The target is the putative damage-inducible protein DinB from Paraburkholderia.

Target sequence: MNPDPIAMFAQYNQWANRLIYDAVAALPEGAATERRATTFGSIERTLGHCCAVGLIFQAHLEGRPHGFTARNMAPQIAFEELSRSQQEVDAWCVALADATPADVLGEVVEFSFLDGGAGAMTRMEMLLHVINHNSYHRGFVVDSLKQMSVSPPVTDLPVFLRDAYRRRD

Starting binder: RRRYELSKEDLLAILAFAERMLEFGDSLFFDSDSDGDDDDDADASKSNKRLGRAIYEYAKRRLDAFKR

Predicted structure:
């Protein structure tokens, strides 16, 4: 059996988020919440946006309400709670890709965006969106780390394929 | 041979999230209309709820394999 690209990509996303969250957890106190000239204003808020989008789309995929009024986690969330929530949604995404037959992933889900606009995407497209969205925003976190003279983890897909996805024997 | 797979910790995280959803209201496991004798093409939300339950059962099965 050839590997399913979306399953591999979900595993990539989990691996990359784990590396970024570990790097952020190692920062000095206050650094992750320090104001920066970025879209969401800090490292933690950028990661919170990624997590919120993941949780929103998980709820759509599970056919349940989610309660978000904005694509952000609560501003007072502890970093440890944010990290746990991201771990949970990332593991769930891998499980979705592992457990769901291709024809079911190809079925369309109808949902509402937060602004009330109608959405219609296949389950595969929704999963790909969450992964792609996380990758986009992780880039800003990498740049923030560099601006602090912190060496960021390398989260390129080929690095994942070489170091984690394929075994050394 | 090893390959990248969900760890025991990952499987526990998936199930812990499900427990928190049950505790805080609208849970995947409180679906009273999940019995599905109706025409199944009439409610896409029911199909999504069935998928959600299947993911947590998948995580449970995988976790049970670690007990052996």
């Amino acid at each position: 059996m050839n590997p399913d690209p979306i399953a591999m990509f979900a595993q990539y996303n989990q691996w990359a988020n784990r590396l970024i969250y570990d790097a952020v957890a190692a920062l000095p106190e206050g650094a992750a919440t320090e104001r920066r000239a970025t879209t969401f204003g800090s490292i933690e808020r950028t990661l919170g946006h990624c997590c919120a989008v993941g949780l929103i789309f998980q709820a759509h995929l599970e056919g349940r309400p989610h309660g978000f009024t904005a694509r952000n986690m609560a501003p007072q969330i502890a970093f440890e709670e944010l990290s746990r929530s991201q771990q949970e949604v990332d593991a769930w995404c891998v499980a979705l890709a592992d457990a769901t037959p291709a024809d079911v992933l190809g079925e369309v889900v109808e949902f509402s965006f937060l602004d009330g606009g109608a959405g219609a995407m296949t389950r595969m497209e929704m999963l790909l969106h969450v992964i792609n969205h996380n990758s986009y925003h992780r880039g800003f976190v990498v740049d923030s780390l560099k601006q602090m003279s912190v060496s960021p983890p390398v989260t390129d897909l080929p690095v994942f394929l070489r170091d984690a996805y394929r075994r050394r024997d | 041979r090893r390959r990248y797979e969900l760890s025991k910790e990952d499987l526990l995280a998936i199930l812990a999230f499900a427990e928190r959803m049950l505790e805080f209201g609208d849970s995947l496991f409180f679906d009273s209309d999940s019995d599905g004798d109706d025409d199944d093409d009439a409610d896409a939300s029911k199909s999504n709820k069935r998928l959600g339950r299947a993911i947590y059962e998948y995580a449970k099965r995988r976790l049970d394999a670690f007990k052996r």

All structures and effects described here come from computation, and none has been measured in an experiment.

## Variant 1

Problem: With the starting binder as the template, what do Glu9Met, Asp10Glu and Tyr58Leu do together?

Solution: Predicted binding is greatly reduced, and no reliable complex emerges. In the template, Glu9 hydrogen-bonds to target Gln87, Asp10 to target Gln14 and Tyr58 to target Asp98. Asp10 also forms a salt bridge with target Arg18. Methionine and leucine cannot make such bonds, and glutamate holds its charge farther out, so any of the changes could contribute.

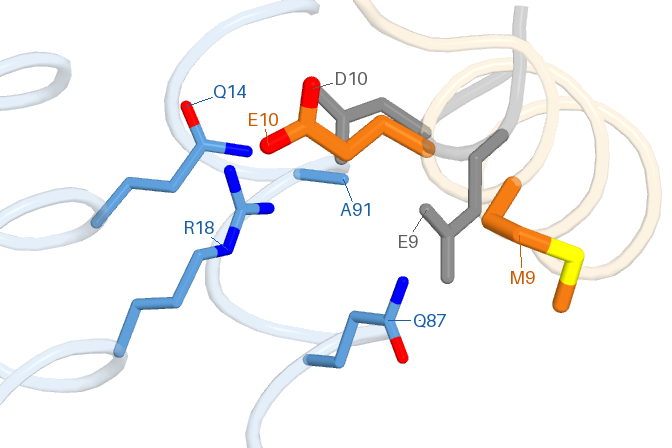
Asp10Glu and Glu9Met, overlaid on the template's pose near target Gln14, Arg18 and Gln87, with old side chains gray, new ones orange and target residues blue. Here and below, any dashes link polar atoms that lie close in one sampled model; the description keeps to bonds found in a majority of the models.

## Variant 2

Problem: How does Tyr4Trp, in the binder's opening loop, fare?

Solution: The modelled interaction gets weaker. Tyrosine lies against target Gln11, Phe160 and Tyr165 and hydrogen-bonds to Gln14. Tryptophan keeps the Gln11 contact and the bond, but trades those aromatic partners for target Trp15, Arg18 and Ala164. The binder shifts, suggesting that the larger ring fits only at a cost elsewhere.

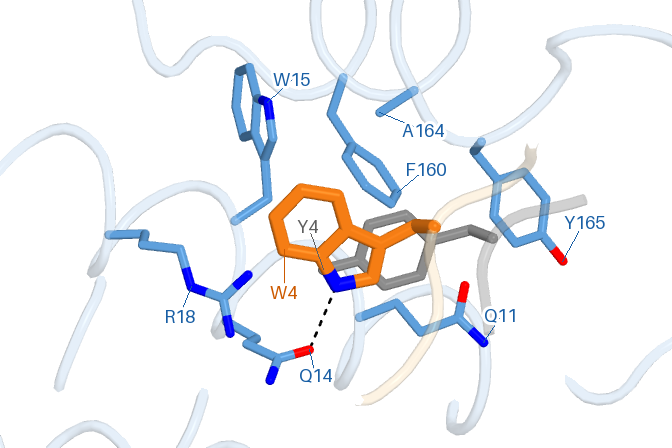
Tyr4Trp among target Gln11, Gln14, Trp15, Phe160 and Tyr165.

## Variant 3

Problem: Does Glu57Asp, in the binder's second helix, matter?

Solution: It is predicted to weaken binding. Neither residue steadily touches the target, so direct contacts do not explain this. Aspartate suits helices less well than glutamate, which may be why the binder moves and its Asp10 switches from target Gln14 to Gln87.

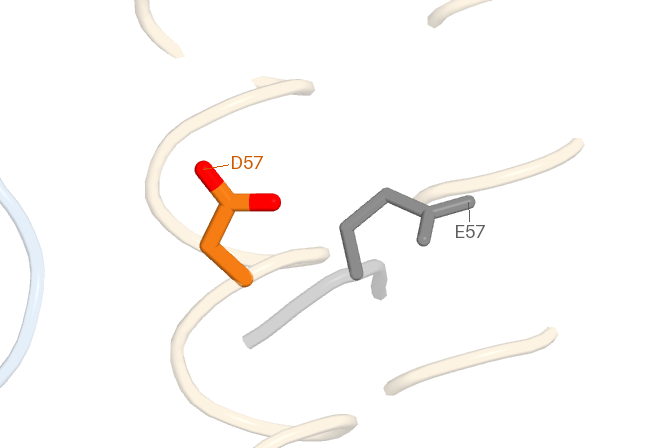
Glu57Asp, with no target residue near enough to draw.

## Variant 4

Problem: What follows from Phe17Met, Asn48Arg and Tyr58Glu?

Solution: The modelled interface deteriorates. Phe17 contacts target Leu55, Gln58, Arg64 and Glu88, whereas methionine meets only Trp92. Arg48 exchanges asparagine's hydrogen bond to target Arg123 for one to the Gly63 backbone. Glu58 still touches target Ala99 but loses tyrosine's contacts with Ala95 and Asp98. Removing two rings plausibly costs packing, though the changes cannot be separated.

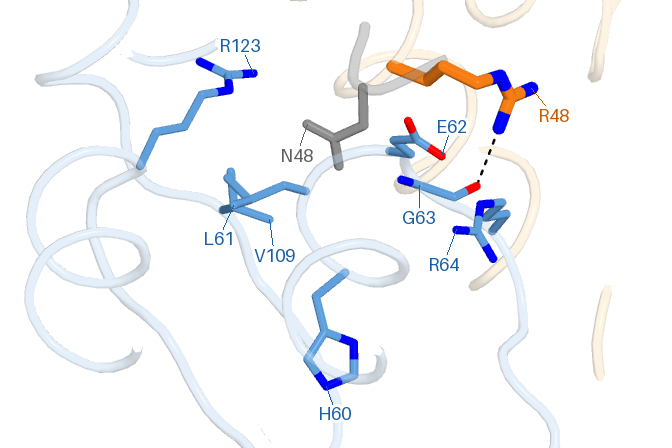
Asn48Arg near target Glu62, Gly63 and Arg123.

## Variant 5

Problem: How does the binder respond to Tyr4Leu, Ile55Ser and Tyr56Phe?

Solution: Predicted binding falls sharply, leaving no trustworthy placement. Leucine cannot reproduce Tyr4's hydrogen bond, nor phenylalanine the bonds from Tyr56 to target Gln58 and Glu62. Small, polar serine seems a poor substitute for Ile55, which covers the target's hydrophobic Trp92, Ala95 and Leu96. Which loss matters most is unresolved.

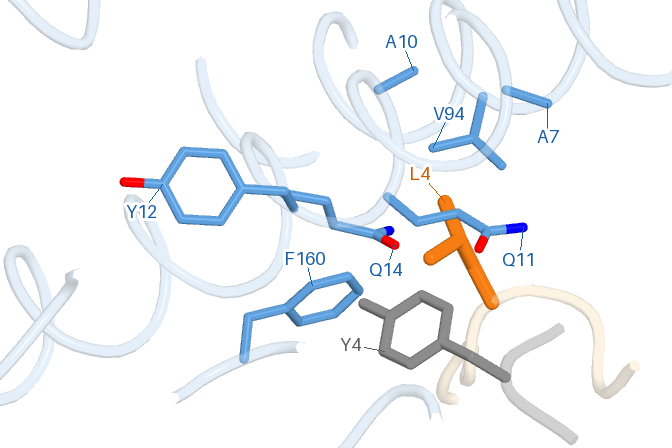
Tyr4Leu, overlaid on the template's pose near target Gln11, Gln14 and Phe160.

## Variant 6

Problem: What is the combined effect of Arg1Ser, Lys49Leu and Tyr56Arg?

Solution: These changes are predicted to weaken binding. Ser1 gains a hydrogen bond to target Arg168, but Leu49 gives up lysine's contact with target Gly63. Arg56 holds none of tyrosine's target partners, Gln58, Glu62 and Trp92, despite a charge that could complement Glu62. The losses apparently outweigh the new bond.

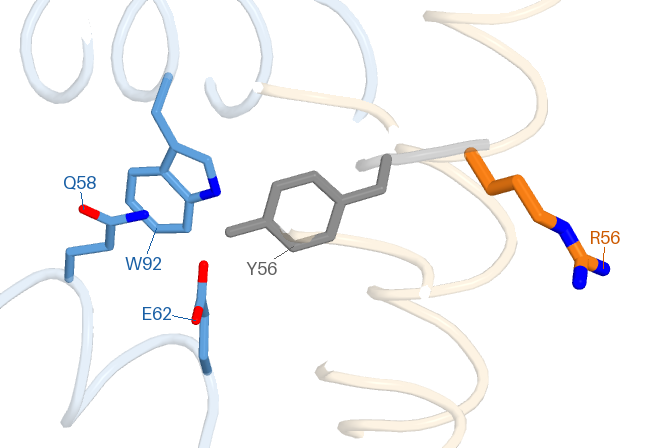
Tyr56Arg with target Gln58, Glu62 and Trp92.

## Variant 7

Problem: What happens with Ile14Arg, Asp26Glu and Ser45Asp?

Solution: The modelled interaction gets far weaker, and the binder's position becomes uncertain. In the template, Asp26 has no steady target partner and Ser45 only grazes target Gly63, while Ile14 rests on target Ala91 and Trp92. A long, charged arginine on that nonpolar patch is the likeliest cause, although it is not tested alone.

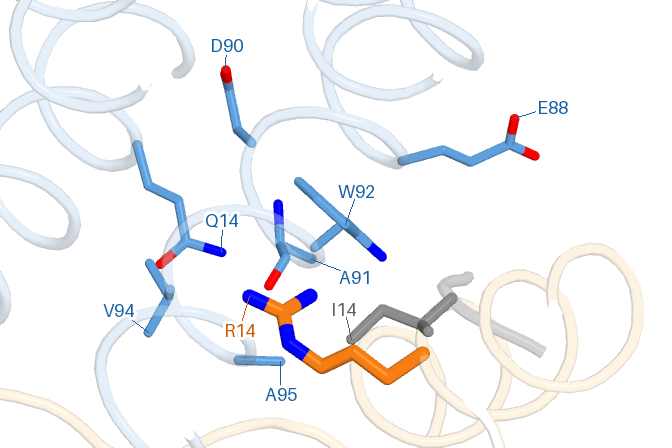
Ile14Arg, overlaid on the template's pose near target Ala91, Trp92 and Ala95.

## Variant 8

Problem: How do Phe24Tyr, Asp43Arg and Leu51Val affect the complex?

Solution: Predicted binding is improved, and this variant becomes the template. Phe24 makes no steady target contact, but tyrosine lies against the target loop of Gly63, Arg64 and Pro65, where its hydroxyl may suit the partly polar surroundings. Val51 keeps leucine's contact with target Arg123 while releasing Leu96 and Thr100. Position 43 has no steady partner before or after.

The binder also shifts: its Arg20 forms a salt bridge with target Glu62, and its Phe17 reaches target Trp92. The new loop contact is a plausible benefit, but no single change can be credited.

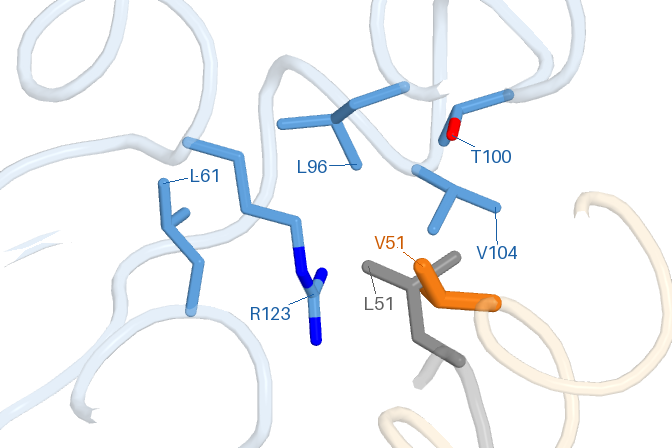
Leu51Val with target Leu96, Thr100 and Arg123.

## Variant 9

Problem: What does Tyr4Asp do to the new template?

Solution: The modelled interface deteriorates severely, with no dependable arrangement of the two proteins. Tyr4 here covers target Gln11, Gln14 and Phe160 and hydrogen-bonds to Gln14. Short, charged aspartate cannot supply that broad surface, which suggests that the ring anchors the binder's loop.

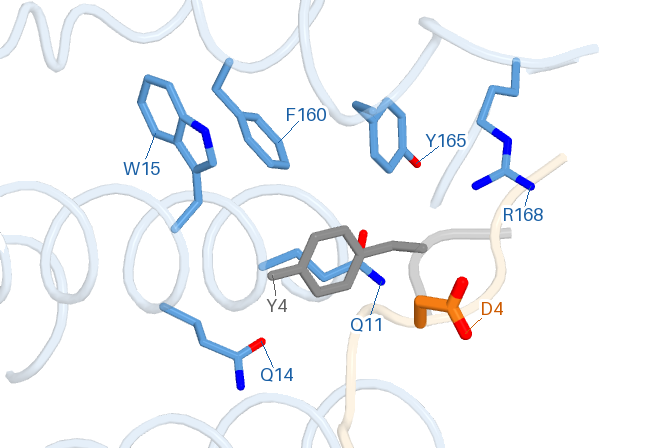
Tyr4Asp, overlaid on the template's pose near target Gln11, Gln14 and Phe160.

## Variant 10

Problem: What is the effect of Leu6Val, in the same loop?

Solution: It is predicted to weaken binding greatly, and no convincing complex forms. Leu6 reaches Ala91 and Val94 on a target helix. Valine is also nonpolar, but it is shorter and branches next to the backbone, so it may fall short of that surface or alter the loop's shape.

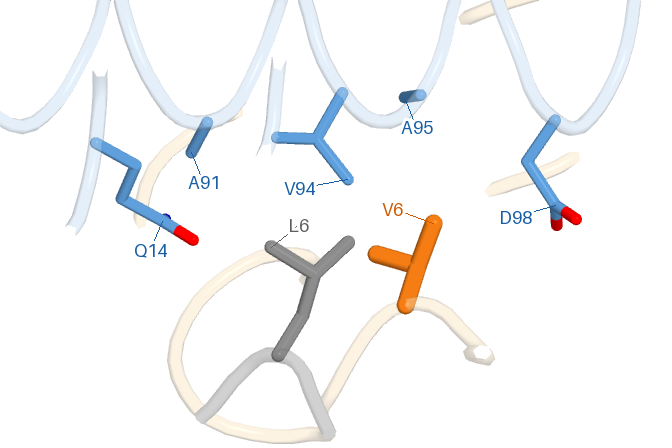
Leu6Val near target Ala91, Val94 and Ala95.

## Variant 11

Problem: And what of Ile14Val, in the binder's first helix?

Solution: The modelled interaction gets stronger, and Val14 is carried into the template. Both residues touch target Ala91 and Ala95, so the contacts alone do not explain the gain. Removing one carbon may let the helices sit together more comfortably while keeping the patch nonpolar.

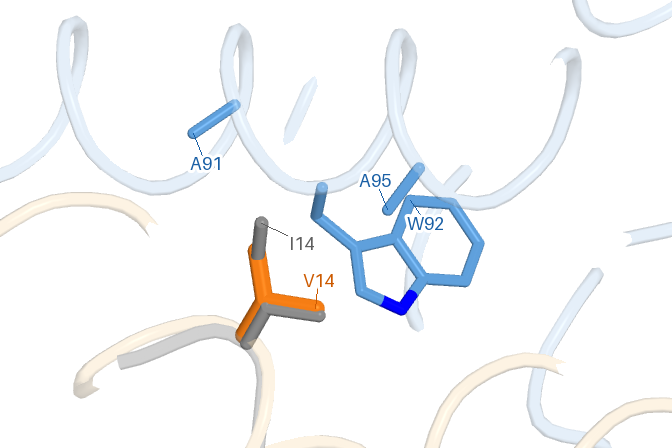
Ile14Val with target Ala91, Trp92 and Ala95.

## Variant 12

Problem: How do Tyr4Trp, Asp40Arg and Ala54Tyr fare together?

Solution: Predicted binding is reduced. Trp4 keeps tyrosine's partners and adds target Trp15 and Ala164, including a backbone hydrogen bond to the latter. Tyr54 extends beyond target Ala99 to Pro101 and Val104, while position 40 still lacks a steady partner. However, binder Ala13 and Phe17 leave target Glu88, and binder Arg20 loses its salt bridge. The added bulk seems to gain local contact at the first helix's expense.

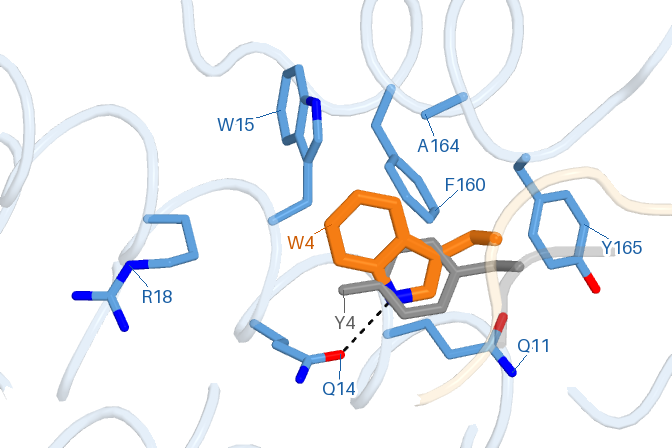
Tyr4Trp with target Gln14, Trp15, Phe160 and Ala164.

## Variant 13

Problem: What does Asn48Tyr do in the binder's second helix?

Solution: The modelled interface deteriorates. Asparagine hydrogen-bonds to target Arg123, whereas tyrosine lies against target Glu62 and Gly63 without that bond. Arginine in variant 4 also loses it, so a compact hydrogen-bond acceptor probably serves better here than a large side chain.

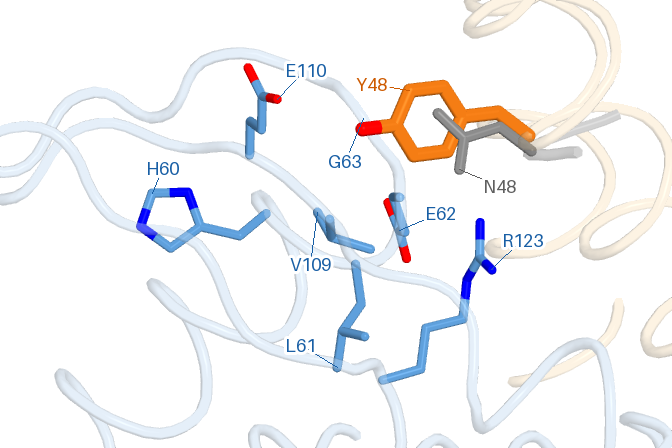
Asn48Tyr near target Glu62, Gly63 and Arg123.

## Variant 14

Problem: What results from Arg2Met, Phe17Ile and Arg20Lys?

Solution: The modelled interaction gets much weaker. Position 2 moves from target Arg168 to Tyr165, and Ile17 still touches target Glu88 and Trp92, though without a flat ring. Lys20 keeps the positive charge but loses both the salt bridge to target Glu62 and the contact with Arg64. Arginine's reach and broad tip may matter, but the other changes could share the blame.

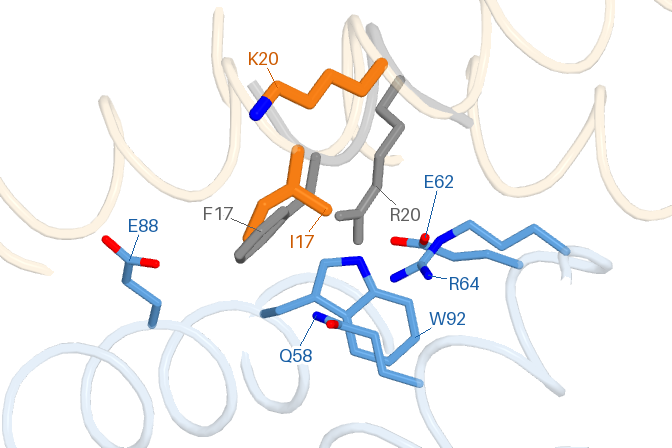
Phe17Ile and Arg20Lys with target Glu62, Arg64, Glu88 and Trp92.

## Variant 15

Problem: What does Ala54Tyr do on its own?

Solution: This change is predicted to weaken binding. Tyrosine again adds target Pro101 and Val104 to alanine's contact with Ala99. As in variant 12, binder Ala13 and Phe17 leave target Glu88, and the bridge from binder Arg20 to target Glu62 disappears. Tyr54 alone thus produces those losses, perhaps by acting as a wedge.

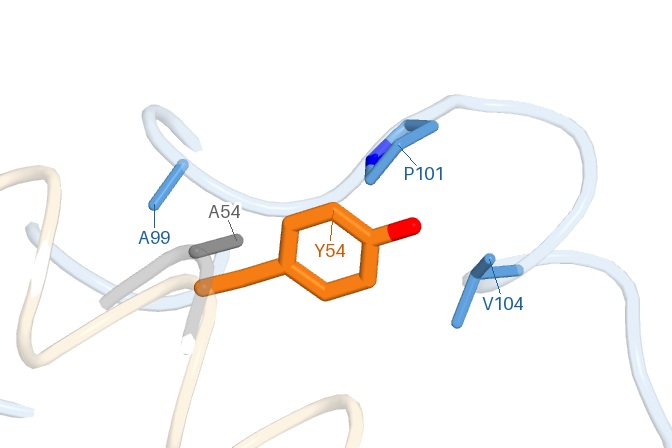
Ala54Tyr with target Ala99, Pro101 and Val104.

## Variant 16

Problem: How does Val51Ala affect the template?

Solution: Predicted binding is greatly reduced. Valine sits against target Arg123, while alanine only brushes Thr100, Val104 and Arg123. Elsewhere, binder Tyr4 loses target Phe160 and binder Arg20 loses target Glu62 and Arg64. Position 51 appears to need enough nonpolar bulk to keep the binder seated.

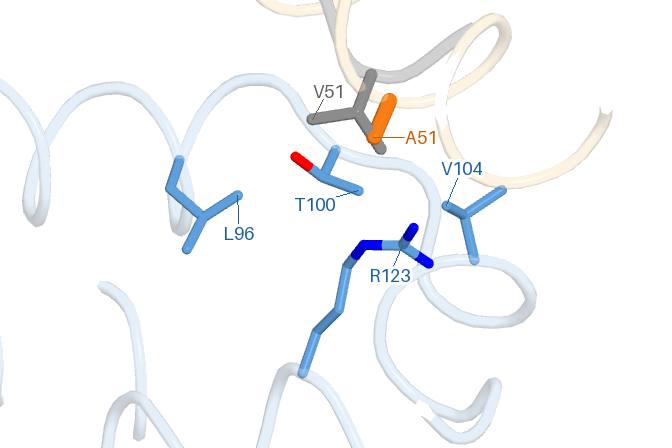
Val51Ala with target Thr100, Val104 and Arg123.

## Variant 17

Problem: What comes of Tyr4Arg, Ala13Leu and Arg20Leu?

Solution: The modelled interface deteriorates badly, and the binder cannot be placed reliably. Arginine removes the ring that meets target Phe160, Leu13 may crowd target Glu88 where alanine fits, and Leu20 cannot form a salt bridge with target Glu62. Their separate effects are unknown.

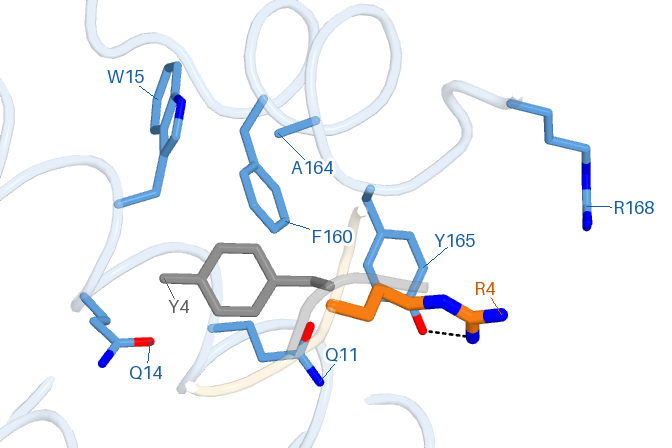
Tyr4Arg, overlaid on the template's pose near target Gln11, Gln14 and Phe160.

## What the predictions favor

The best design is variant 11, which carries Ile14Val, Phe24Tyr, Asp43Arg and Leu51Val. Its predicted binding is greatly improved over the start, and its interface is modelled with confidence.

Final binder: RRRYELSKEDLLAVLAFAERMLEYGDSLFFDSDSDGDDDDDARASKSNKRVGRAIYEYAKRRLDAFKR

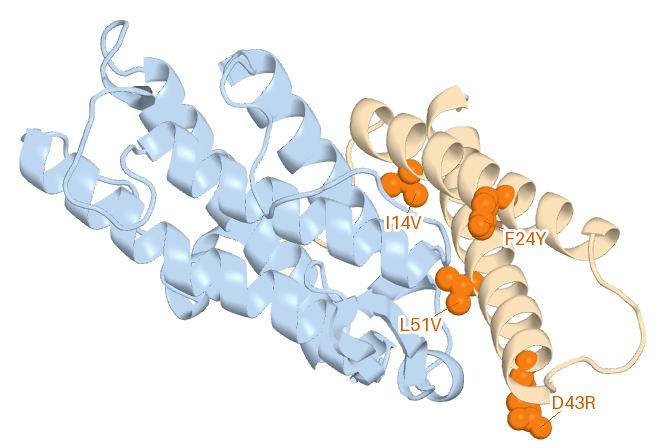
The final complex, with the target pale blue, the binder pale orange and the side chains that differ from the start as orange spheres.

The predictions favor closely fitted nonpolar side chains along the target helix that carries Ala91 to Ala99. In the binder, that means leucine's reach at position 6, a compact valine at 14 and a small alanine at 54. Position 51 needs more than alanine against target Arg123, and valine serves. Tyrosine is the preferred residue at binder position 4, where it both meets target Phe160 and hydrogen-bonds to Gln14, and Asn48 supplies a hydrogen bond to target Arg123.

Other binder positions are supported only by their contacts and by combined changes. These point to aromatic rings at 17, 24 and 58, hydrophobic Ile55 against target Trp92 and Leu96, Asp10 paired with target Arg18, and Arg20 paired with target Glu62.

The predictions disfavor charge at position 4 and probably at 14, shortening Leu6 or Val51, and larger rings at 4, 48 or 54. Extra contact appears to be of little use on this target when it displaces the packing and polar bonds that already hold the binder in place.